The chemical problem at this site is to cover greasy side chains while satisfying the charged and polar ones beside them. The target is a two-component system response regulatory protein from Flavobacterium, possibly just one domain of it, and the site is a helical face with neighbouring loops, where leucines and a phenylalanine lie among acidic residues. The binder is a nanobody, numbered sequentially along its chain. Every structure and binding change here is a computer prediction, with nothing measured.

Target sequence: MNKKRVLYIEDDETLAFLTADNLEQYFDVTHCNNGQNGFDTFCKDTFDIVVLDIMLPDMDGFEIAENIRKKNQEIPIIFLSAKTMKEDRIKGLKLGADDYLVKPYSIEELILKIEVFLTRSQKTAEKPLKKVYEFGNFTFEPENYLIKNKDSKTTLTEREAQLLKLFLDHPNTVLKREKILMELWGSDDYFLGRSLDVFISRLRKIIKEEPNFAIENIPRVGFKWVSE

Starting nanobody: QVQLVESGGGLVQAGGSLRLSCAASGFTDSFYVMWWYRQAPGKEREWVAAITSKRGKTWYADSVKGRFTISRDNAKNTVYLQMNSLKPEDTAVYYCNVNIFDEYLQYDSYWGQGTQVTVSA

Here is the predicted structure of the unmutated complex.
Amino acid sequence: MNKKRVLYIEDDETLAFLTADNLEQYFDVTHCNNGQNGFDTFCKDTFDIVVLDIMLPDMDGFEIAENIRKKNQEIPIIFLSAKTMKEDRIKGLKLGADDYLVKPYSIEELILKIEVFLTRSQKTAEKPLKKVYEFGNFTFEPENYLIKNKDSKTTLTEREAQLLKLFLDHPNTVLKREKILMELWGSDDYFLGRSLDVFISRLRKIIKEEPNFAIENIPRVGFKWVSE
Amino acid sequence: QVQLVESGGGLVQAGGSLRLSCAASGFTDSFYVMWWYRQAPGKEREWVAAITSKRGKTWYADSVKGRFTISRDNAKNTVYLQMNSLKPEDTAVYYCNVNIFDEYLQYDSYWGQGTQVTVSA
Repeated sequence: MNKKRVLYIEDDETLAFLTADNLEQYFDVTHCNNGQNGFDTFCKDTFDIVVLDIMLPDMDGFEIAENIRKKNQEIPIIFLSAKTMKEDRIKGLKLGADDYLVKPYSIEELILKIEVFLTRSQKTAEKPLKKVYEFGNFTFEPENYLIKNKDSKTTLTEREAQLLKLFLDHPNTVLKREKILMELWGSDDYFLGRSLDVFISRLRKIIKEEPNFAIENIPRVGFKWVSE
Repeated sequence: QVQLVESGGGLVQAGGSLRLSCAASGFTDSFYVMWWYRQAPGKEREWVAAITSKRGKTWYADSVKGRFTISRDNAKNTVYLQMNSLKPEDTAVYYCNVNIFDEYLQYDSYWGQGTQVTVSA
């Protein structure tokens, strides 16, 4: 009854059929073979995660992700990309994708990636006591993916909220890159090590209105949440 | 060496039935997808049905849903296409195809030589 619902958008029918068949052991999978049908399906149904090939015949996978983000800022999106598309991976993360899985990958790697995002959502739901963080003029509600001050509200992706929460739980402490990757992604071998830098950059933009707080880069080691 | 041999084609009147067979050899215990394709004169080759290894999930093109059934016999390493309620537009050469995957979801594709199905009005 409670299988999580995966929207899988992939134009290679041979790959898609095998992949979907294997994913169906664990998830309720809907496969679409092009971008427009994928987006239309997203709009007609409810899904827990989107797995999306960047290279589609009718439209750019980044365009689909952007359109999904206009309608749902919280749903996890995992891009499937070729290794030679470094610029596309960075572009996708800037557009709010939560993760990349670089080809070649195995079915097991894909299942584990999906489970990481879905398991974190369940753990949050099991702890009904809300923790609200306050720093400067901001109020941060990690359970609601929301950061606000008196003049503005910003909805965070799940990953952005988790990263900010991790920093706020360890103020003025150097967090090693490997530790952050293990806490948020369950692996320290993540996306050529570049994806964390993108999320750090996103958080810096969100908090820049509070000059008393910063995320400090500790070269070759990690990052540190600092307060004055 | 991977080999695929189709059989069971022939001439049948509209509304009739045929069962195609594809005997496969040269691979075991692999992840793969078996397909039936067809190609009518002057048209591009199109897929009709597919079945996965191991769990045997099936897919069908809209033009054949409810009329065609793909199945497999793992002991004989053979895939079947049961074609019911045949129409003249089903007339084509029918091909068996297998895509055999490695552990990283890359695959090689192999084809049979085809079997003719002719449906008369």

Initially, the binder's CDR1 lies over the target's Thr14 and Leu18, and CDR2 meets target Phe17, Asp21 and Glu24. CDR3 runs from target Asp12 and Leu15 to the stretch from Pro104 to Ile107. Each variant is built from, and compared with, the best design so far, called the working design.

The thing to know about Asp102 to Thr with Tyr107 to Arg, both in CDR3, is that the pair is predicted to strengthen the interaction. Tyr107 hydrogen-bonds to target Asp12 and packs against it and Thr14, whereas arginine forms a salt bridge with Asp12. Position 102 makes no lasting contact either way. A more positive loop may suit this acidic surface, but the two effects cannot be separated. Both substitutions enter the working design.

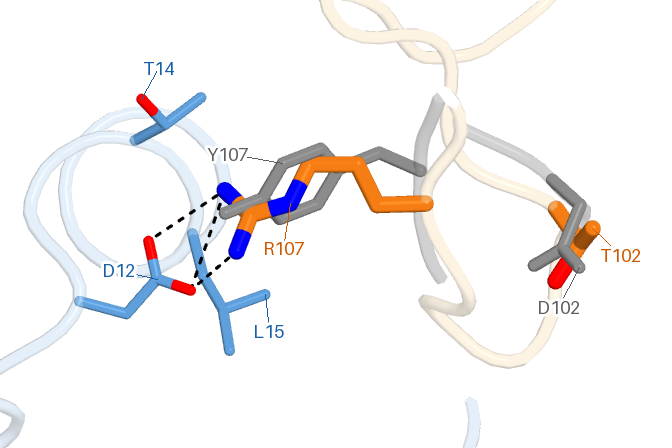
Tyr107 to Arg and Asp102 to Thr with target Asp12, Thr14 and Leu15, showing old side chains in gray, new ones in orange and target residues in blue. In every panel, a dashed line is a polar contact in that particular model; only those that persist from model to model count as bonds in the text.

When Asn99 to Lys is introduced in CDR3, the modelled complex is far weaker. Asparagine rests against target Thr14, while the lysine variant has no reliable placement on the target. A long, charged side chain probably cannot fit where the small amide sits, and Asn99 stays.

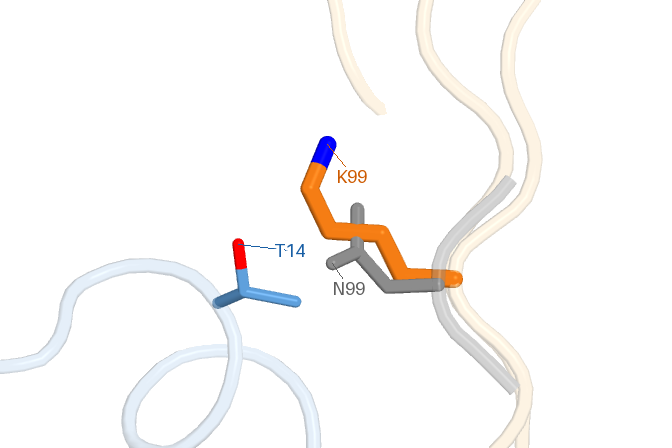
Asn99 to Lys beside target Thr14.

Assuming the binder acquires Tyr104 to Ile in CDR3, the complex is expected to be less stable. The tyrosine lies along the target loop formed by Pro104, Tyr105 and Ser106, of which isoleucine reaches only the proline. The shorter, branched side chain seems to cover too little of this loop, so tyrosine is retained.

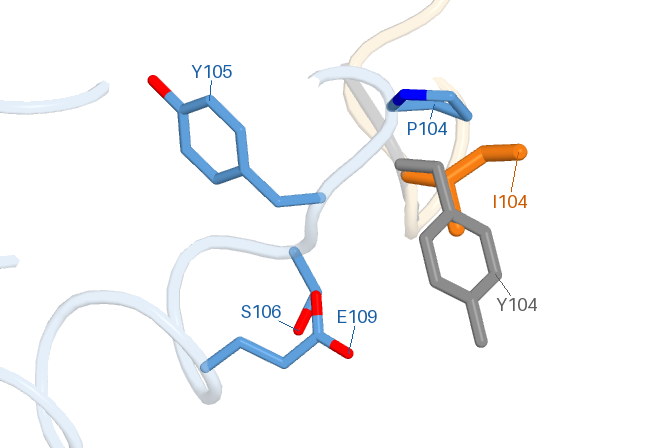
Tyr104 to Ile with target Pro104, Tyr105, Ser106 and Glu109.

It seems that the variant combining Trp35 to Gln in CDR1 and Phe101 to Leu in CDR3 binds far less strongly than the working design, as modelled. Trp35 packs against target Thr14 and hydrogen-bonds to it, where glutamine only grazes the surface. Phe101 spans target Thr14, Leu15 and Leu18, but leucine keeps just Leu18. Shrinking either ring could leave the helix poorly covered, and neither substitution is kept.

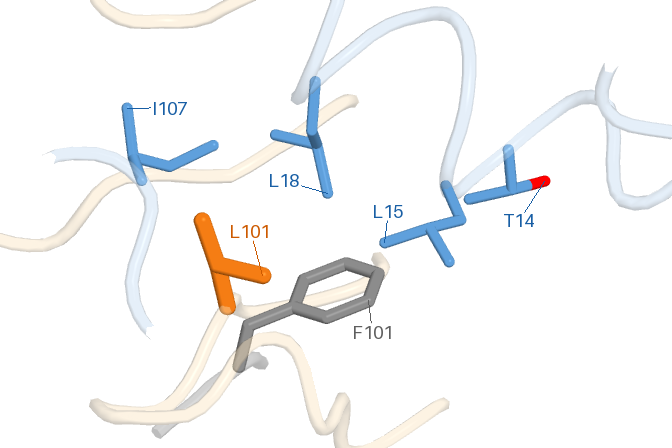
Phe101 to Leu with target Thr14, Leu15, Leu18 and Ile107.

The binder with Tyr32 to Ser in CDR1 roughly matches the working design in predicted binding. Either side chain merely brushes target Leu18, which suggests that this ring contributes little to the interface. Tyr32 remains.

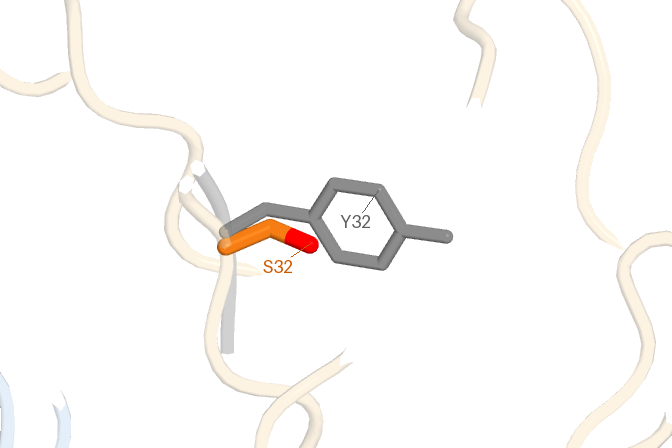
Tyr32 to Ser, with no target residue near enough to draw.

In the Phe31 to Glu variant, the binder's computed hold on the target is stronger. This CDR1 phenylalanine packs against target Leu18. Glutamate preserves that contact and adds a hydrogen bond to target Asn22, which a phenyl ring cannot make. The bond plausibly outweighs the cost of bringing a negative charge near target Asp21. Glu31 joins the working design.

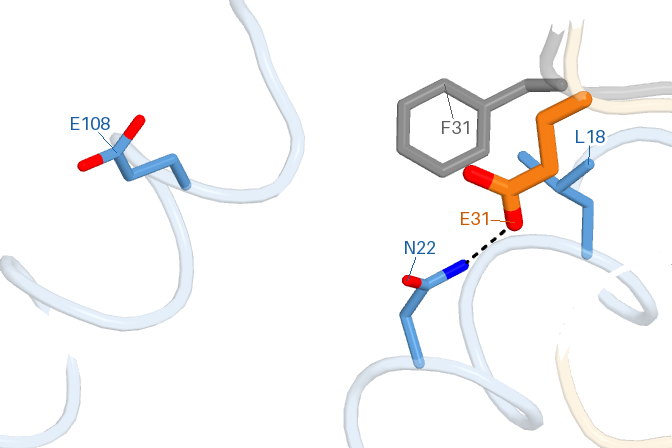
Phe31 to Glu with target Leu18, Asn22 and Glu108.

The thing to know about Phe101 to Pro with Tyr104 to Ser is that together they greatly weaken the predicted interaction. Phe101 covers target Thr14, Leu15 and Leu18, and Tyr104 covers the target loop from Pro104 to Ser106. With both replaced, no dependable binding arrangement emerges. The lost rings are a likely cause, and proline may also distort CDR3. The pair is dropped.

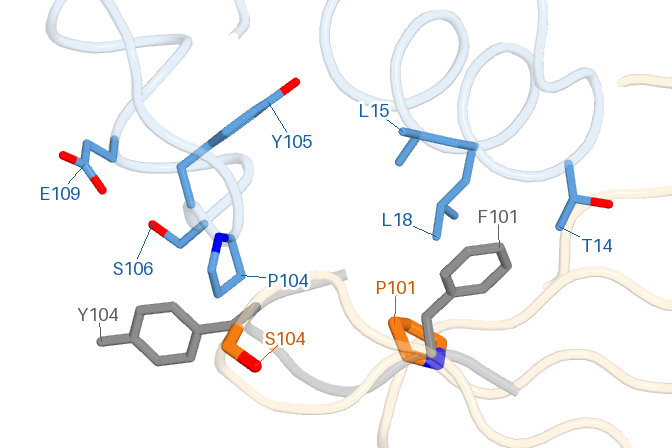
Tyr104 to Ser and Phe101 to Pro with target Thr14, Leu15, Leu18 and the Pro104 to Ser106 loop.

When Leu105 to Phe is introduced in CDR3, the complex is predicted to be much weaker. Leucine nestles against target Leu15, Tyr105 and Ile107, and phenylalanine touches all of these plus Ser106, so the local contacts do not explain the loss. Some CDR2 packing rearranges, hinting that the rigid ring changes how the nanobody sits. The binder keeps Leu105.

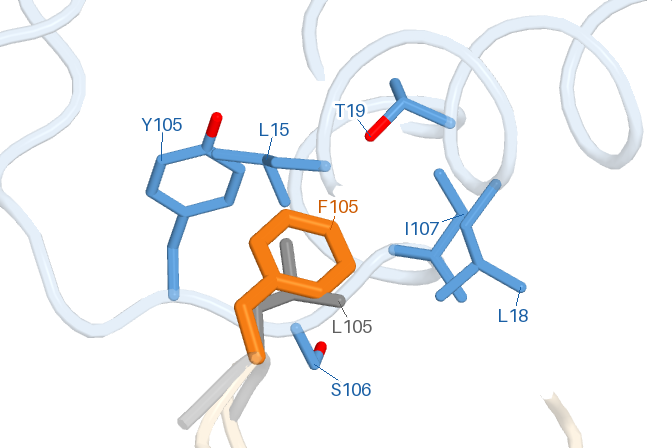
Leu105 to Phe with target Leu15, Tyr105, Ser106 and Ile107.

Assuming the binder acquires Met34 to Val in CDR1, along with Ile100 to Val, Arg107 to Tyr and Asp108 to Thr in CDR3, the modelled complex will be more stable. The returning tyrosine trades the salt bridge with target Asp12 for a hydrogen bond and packs against both Asp12 and Thr14. The other three positions have no persistent target contact before or after, though they might affect loop shape or overall charge. All four carry forward, with no way to credit any one. Arginine and tyrosine at 107 have now each appeared in an improved variant, so neither is shown to be superior.

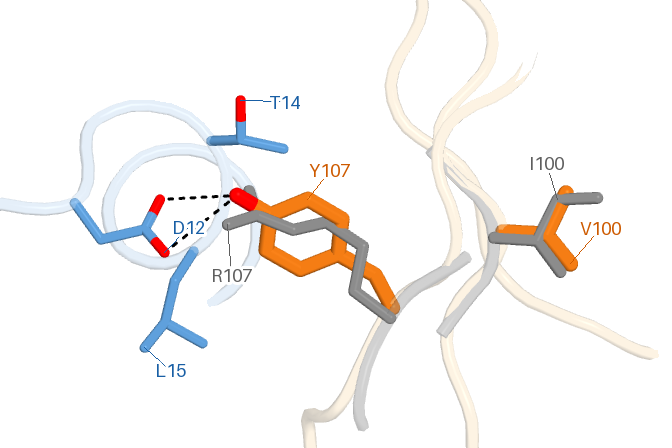
Arg107 to Tyr and Ile100 to Val with target Asp12, Thr14 and Leu15.

It seems that the variant with Trp35 to Asn and Phe101 to Val has far lower predicted affinity than the working design. Asparagine loses the tryptophan's packing on target Glu13 and its hydrogen bond to Thr14, and only skims Phe17. Valine holds target Leu18 but lets go of Thr14 and Leu15. Smaller side chains again appear to leave the helix exposed, although the pairing hides which matters more. Both rings stay.

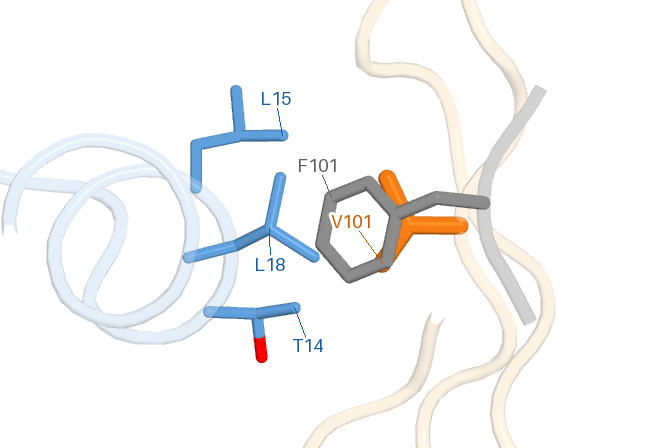
Phe101 to Val with target Thr14, Leu15 and Leu18.

The binder with Arg55 to Leu in CDR2 and Leu105 to Phe underperforms the working design by a wide margin in the prediction. Arg55 makes a salt bridge and hydrogen bonds with target Asp21 and packs against Gln25, while Leu105 sits against target Leu15 and Tyr105 to Ile107. The variant finds no trustworthy placement. Leucine cannot supply the salt bridge, but Phe105 is already very costly alone, so the arginine's share is unknown. Neither is adopted.

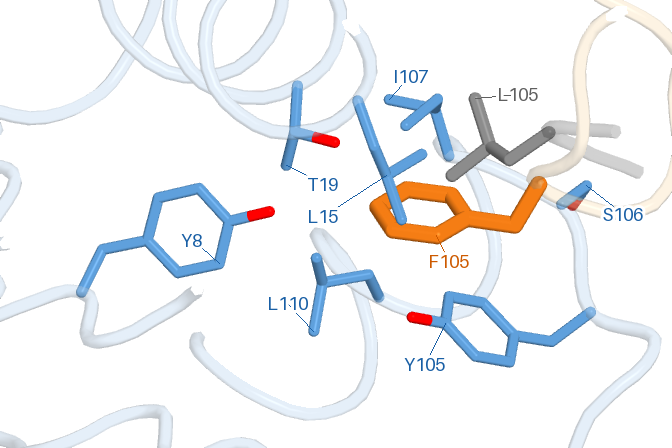
Leu105 to Phe with target Leu15, Thr19, Tyr105, Ser106 and Ile107.

In the variant with Leu105 to Pro and Tyr107 to Arg, the binder's expected hold is weaker. Proline keeps target Leu15 and picks up Lys103, but gives up target Tyr105, Ser106 and Ile107. Arginine again swaps a hydrogen bond to target Asp12 for a salt bridge. Since Arg107 featured in an earlier gain, proline's short reach and constrained backbone are the likelier cause. The working design stands.

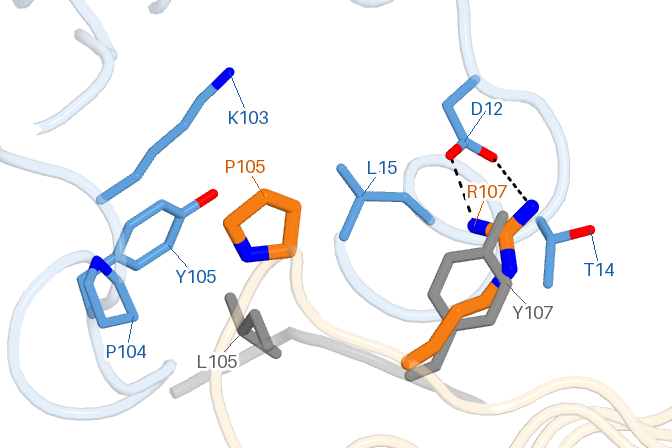
Leu105 to Pro and Tyr107 to Arg, with the old binder laid onto the new pose, near target Asp12, Leu15, Lys103 and Tyr105.

The thing to know about combining Glu31 to Gln, Tyr32 to Gln, Tyr104 to Arg and Leu105 to Met is that predicted binding is left about the same. Gln31 keeps the contact with target Leu18 and the hydrogen bond to Asn22, suggesting that charge is unnecessary there, while position 32 loses only a glancing contact. Arg104 still packs on target Tyr105 and, though it leaves Ser106, adds a hydrogen bond to the Pro104 backbone and a salt bridge with Glu109. Met105 retains target Leu15 and Ile107, exchanging Tyr105 and Ser106 for Leu18 and Thr19. Gains and losses may cancel, and the set is not carried forward.

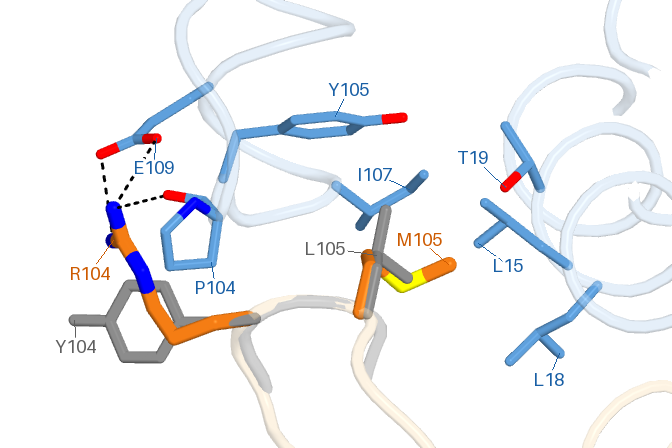
Leu105 to Met and Tyr104 to Arg with target Leu15, Leu18, Pro104, Ile107 and Glu109.

When Thr58 to Tyr is introduced in CDR2, the computed complex is essentially no different. Both residues only graze target Phe17, so the added ring apparently finds nothing useful to pack against. Threonine stays.

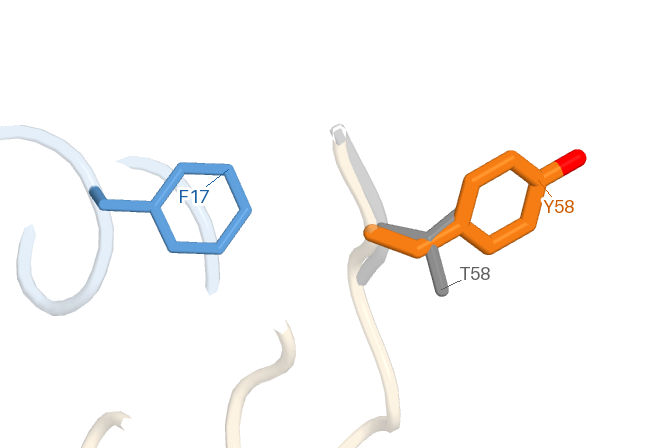
Thr58 to Tyr near target Phe17.

Assuming the binder acquires Phe101 to Trp, the complex is predicted to be far less stable. Tryptophan keeps target Leu18 but leaves Thr14 and Leu15 for Asn22 and Ile107, and the binder's Ala50 and Lys57 lose their packing on target Phe17. The larger ring probably cannot settle where phenylalanine does. This single substitution shows that position 101 is sensitive in its own right, and Phe101 is retained.

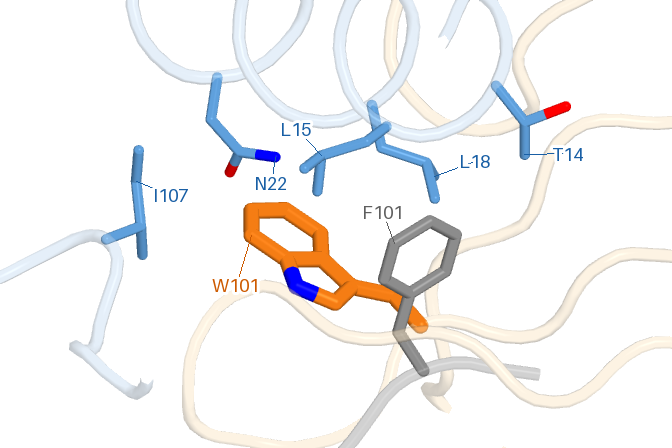
Phe101 to Trp with target Thr14, Leu15, Leu18, Asn22 and Ile107.

It seems that the Gly56 to Leu variant binds about as strongly as the working design, according to the prediction. This CDR2 glycine just brushes target Asp21, and leucine makes no lasting contact. Neighbouring Arg55 loses a backbone hydrogen bond to Asp21 at little apparent cost. Glycine remains.

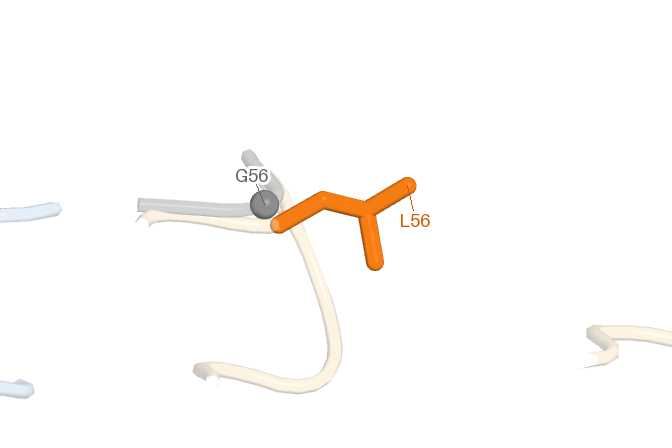
Gly56 to Leu, with no target residue within drawing range.

The best design overall carries Phe31 to Glu, Met34 to Val, Ile100 to Val, Asp102 to Thr and Asp108 to Thr, with the original tyrosine restored at 107. It is predicted to bind far better than the starting nanobody, through a confidently modelled interface.

Final sequence: QVQLVESGGGLVQAGGSLRLSCAASGFTDSEYVVWWYRQAPGKEREWVAAITSKRGKTWYADSVKGRFTISRDNAKNTVYLQMNSLKPEDTAVYYCNVNVFTEYLQYTSYWGQGTQVTVSA

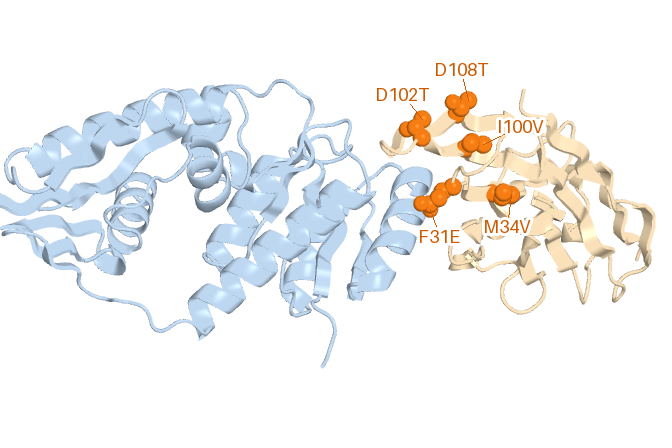
The whole final complex, with the target in pale blue, the binder in pale orange and side chains that differ from the start as orange spheres.

For this target, the predictions favor closely fitted packing with polar partners around it. At the centre, they favor binder Phe101 over target Thr14, Leu15 and Leu18, with Trp35 and a compact Asn99 against Thr14. Binder position 105 suits a flexible aliphatic side chain such as leucine against target Leu15 and Ile107. Position 104 suits one large enough to lie along the target loop, such as tyrosine or possibly arginine.

Around that core, the predictions favor a hydrogen-bonding glutamate, or perhaps glutamine, at binder position 31 for target Asn22, and tyrosine or arginine at 107 for target Asp12. The final model also pairs binder Arg55 and Lys57 with target Asp21 and Glu24, though neither is tested alone. The predictions argue against lysine at binder position 99, isoleucine at 104, larger rings at 101, phenylalanine at 105, shrinking 35 and 101 together, and probably proline at 101 or 105. The substitutions tried at 32, 56 and 58, which scarcely reach the target, make little predicted difference.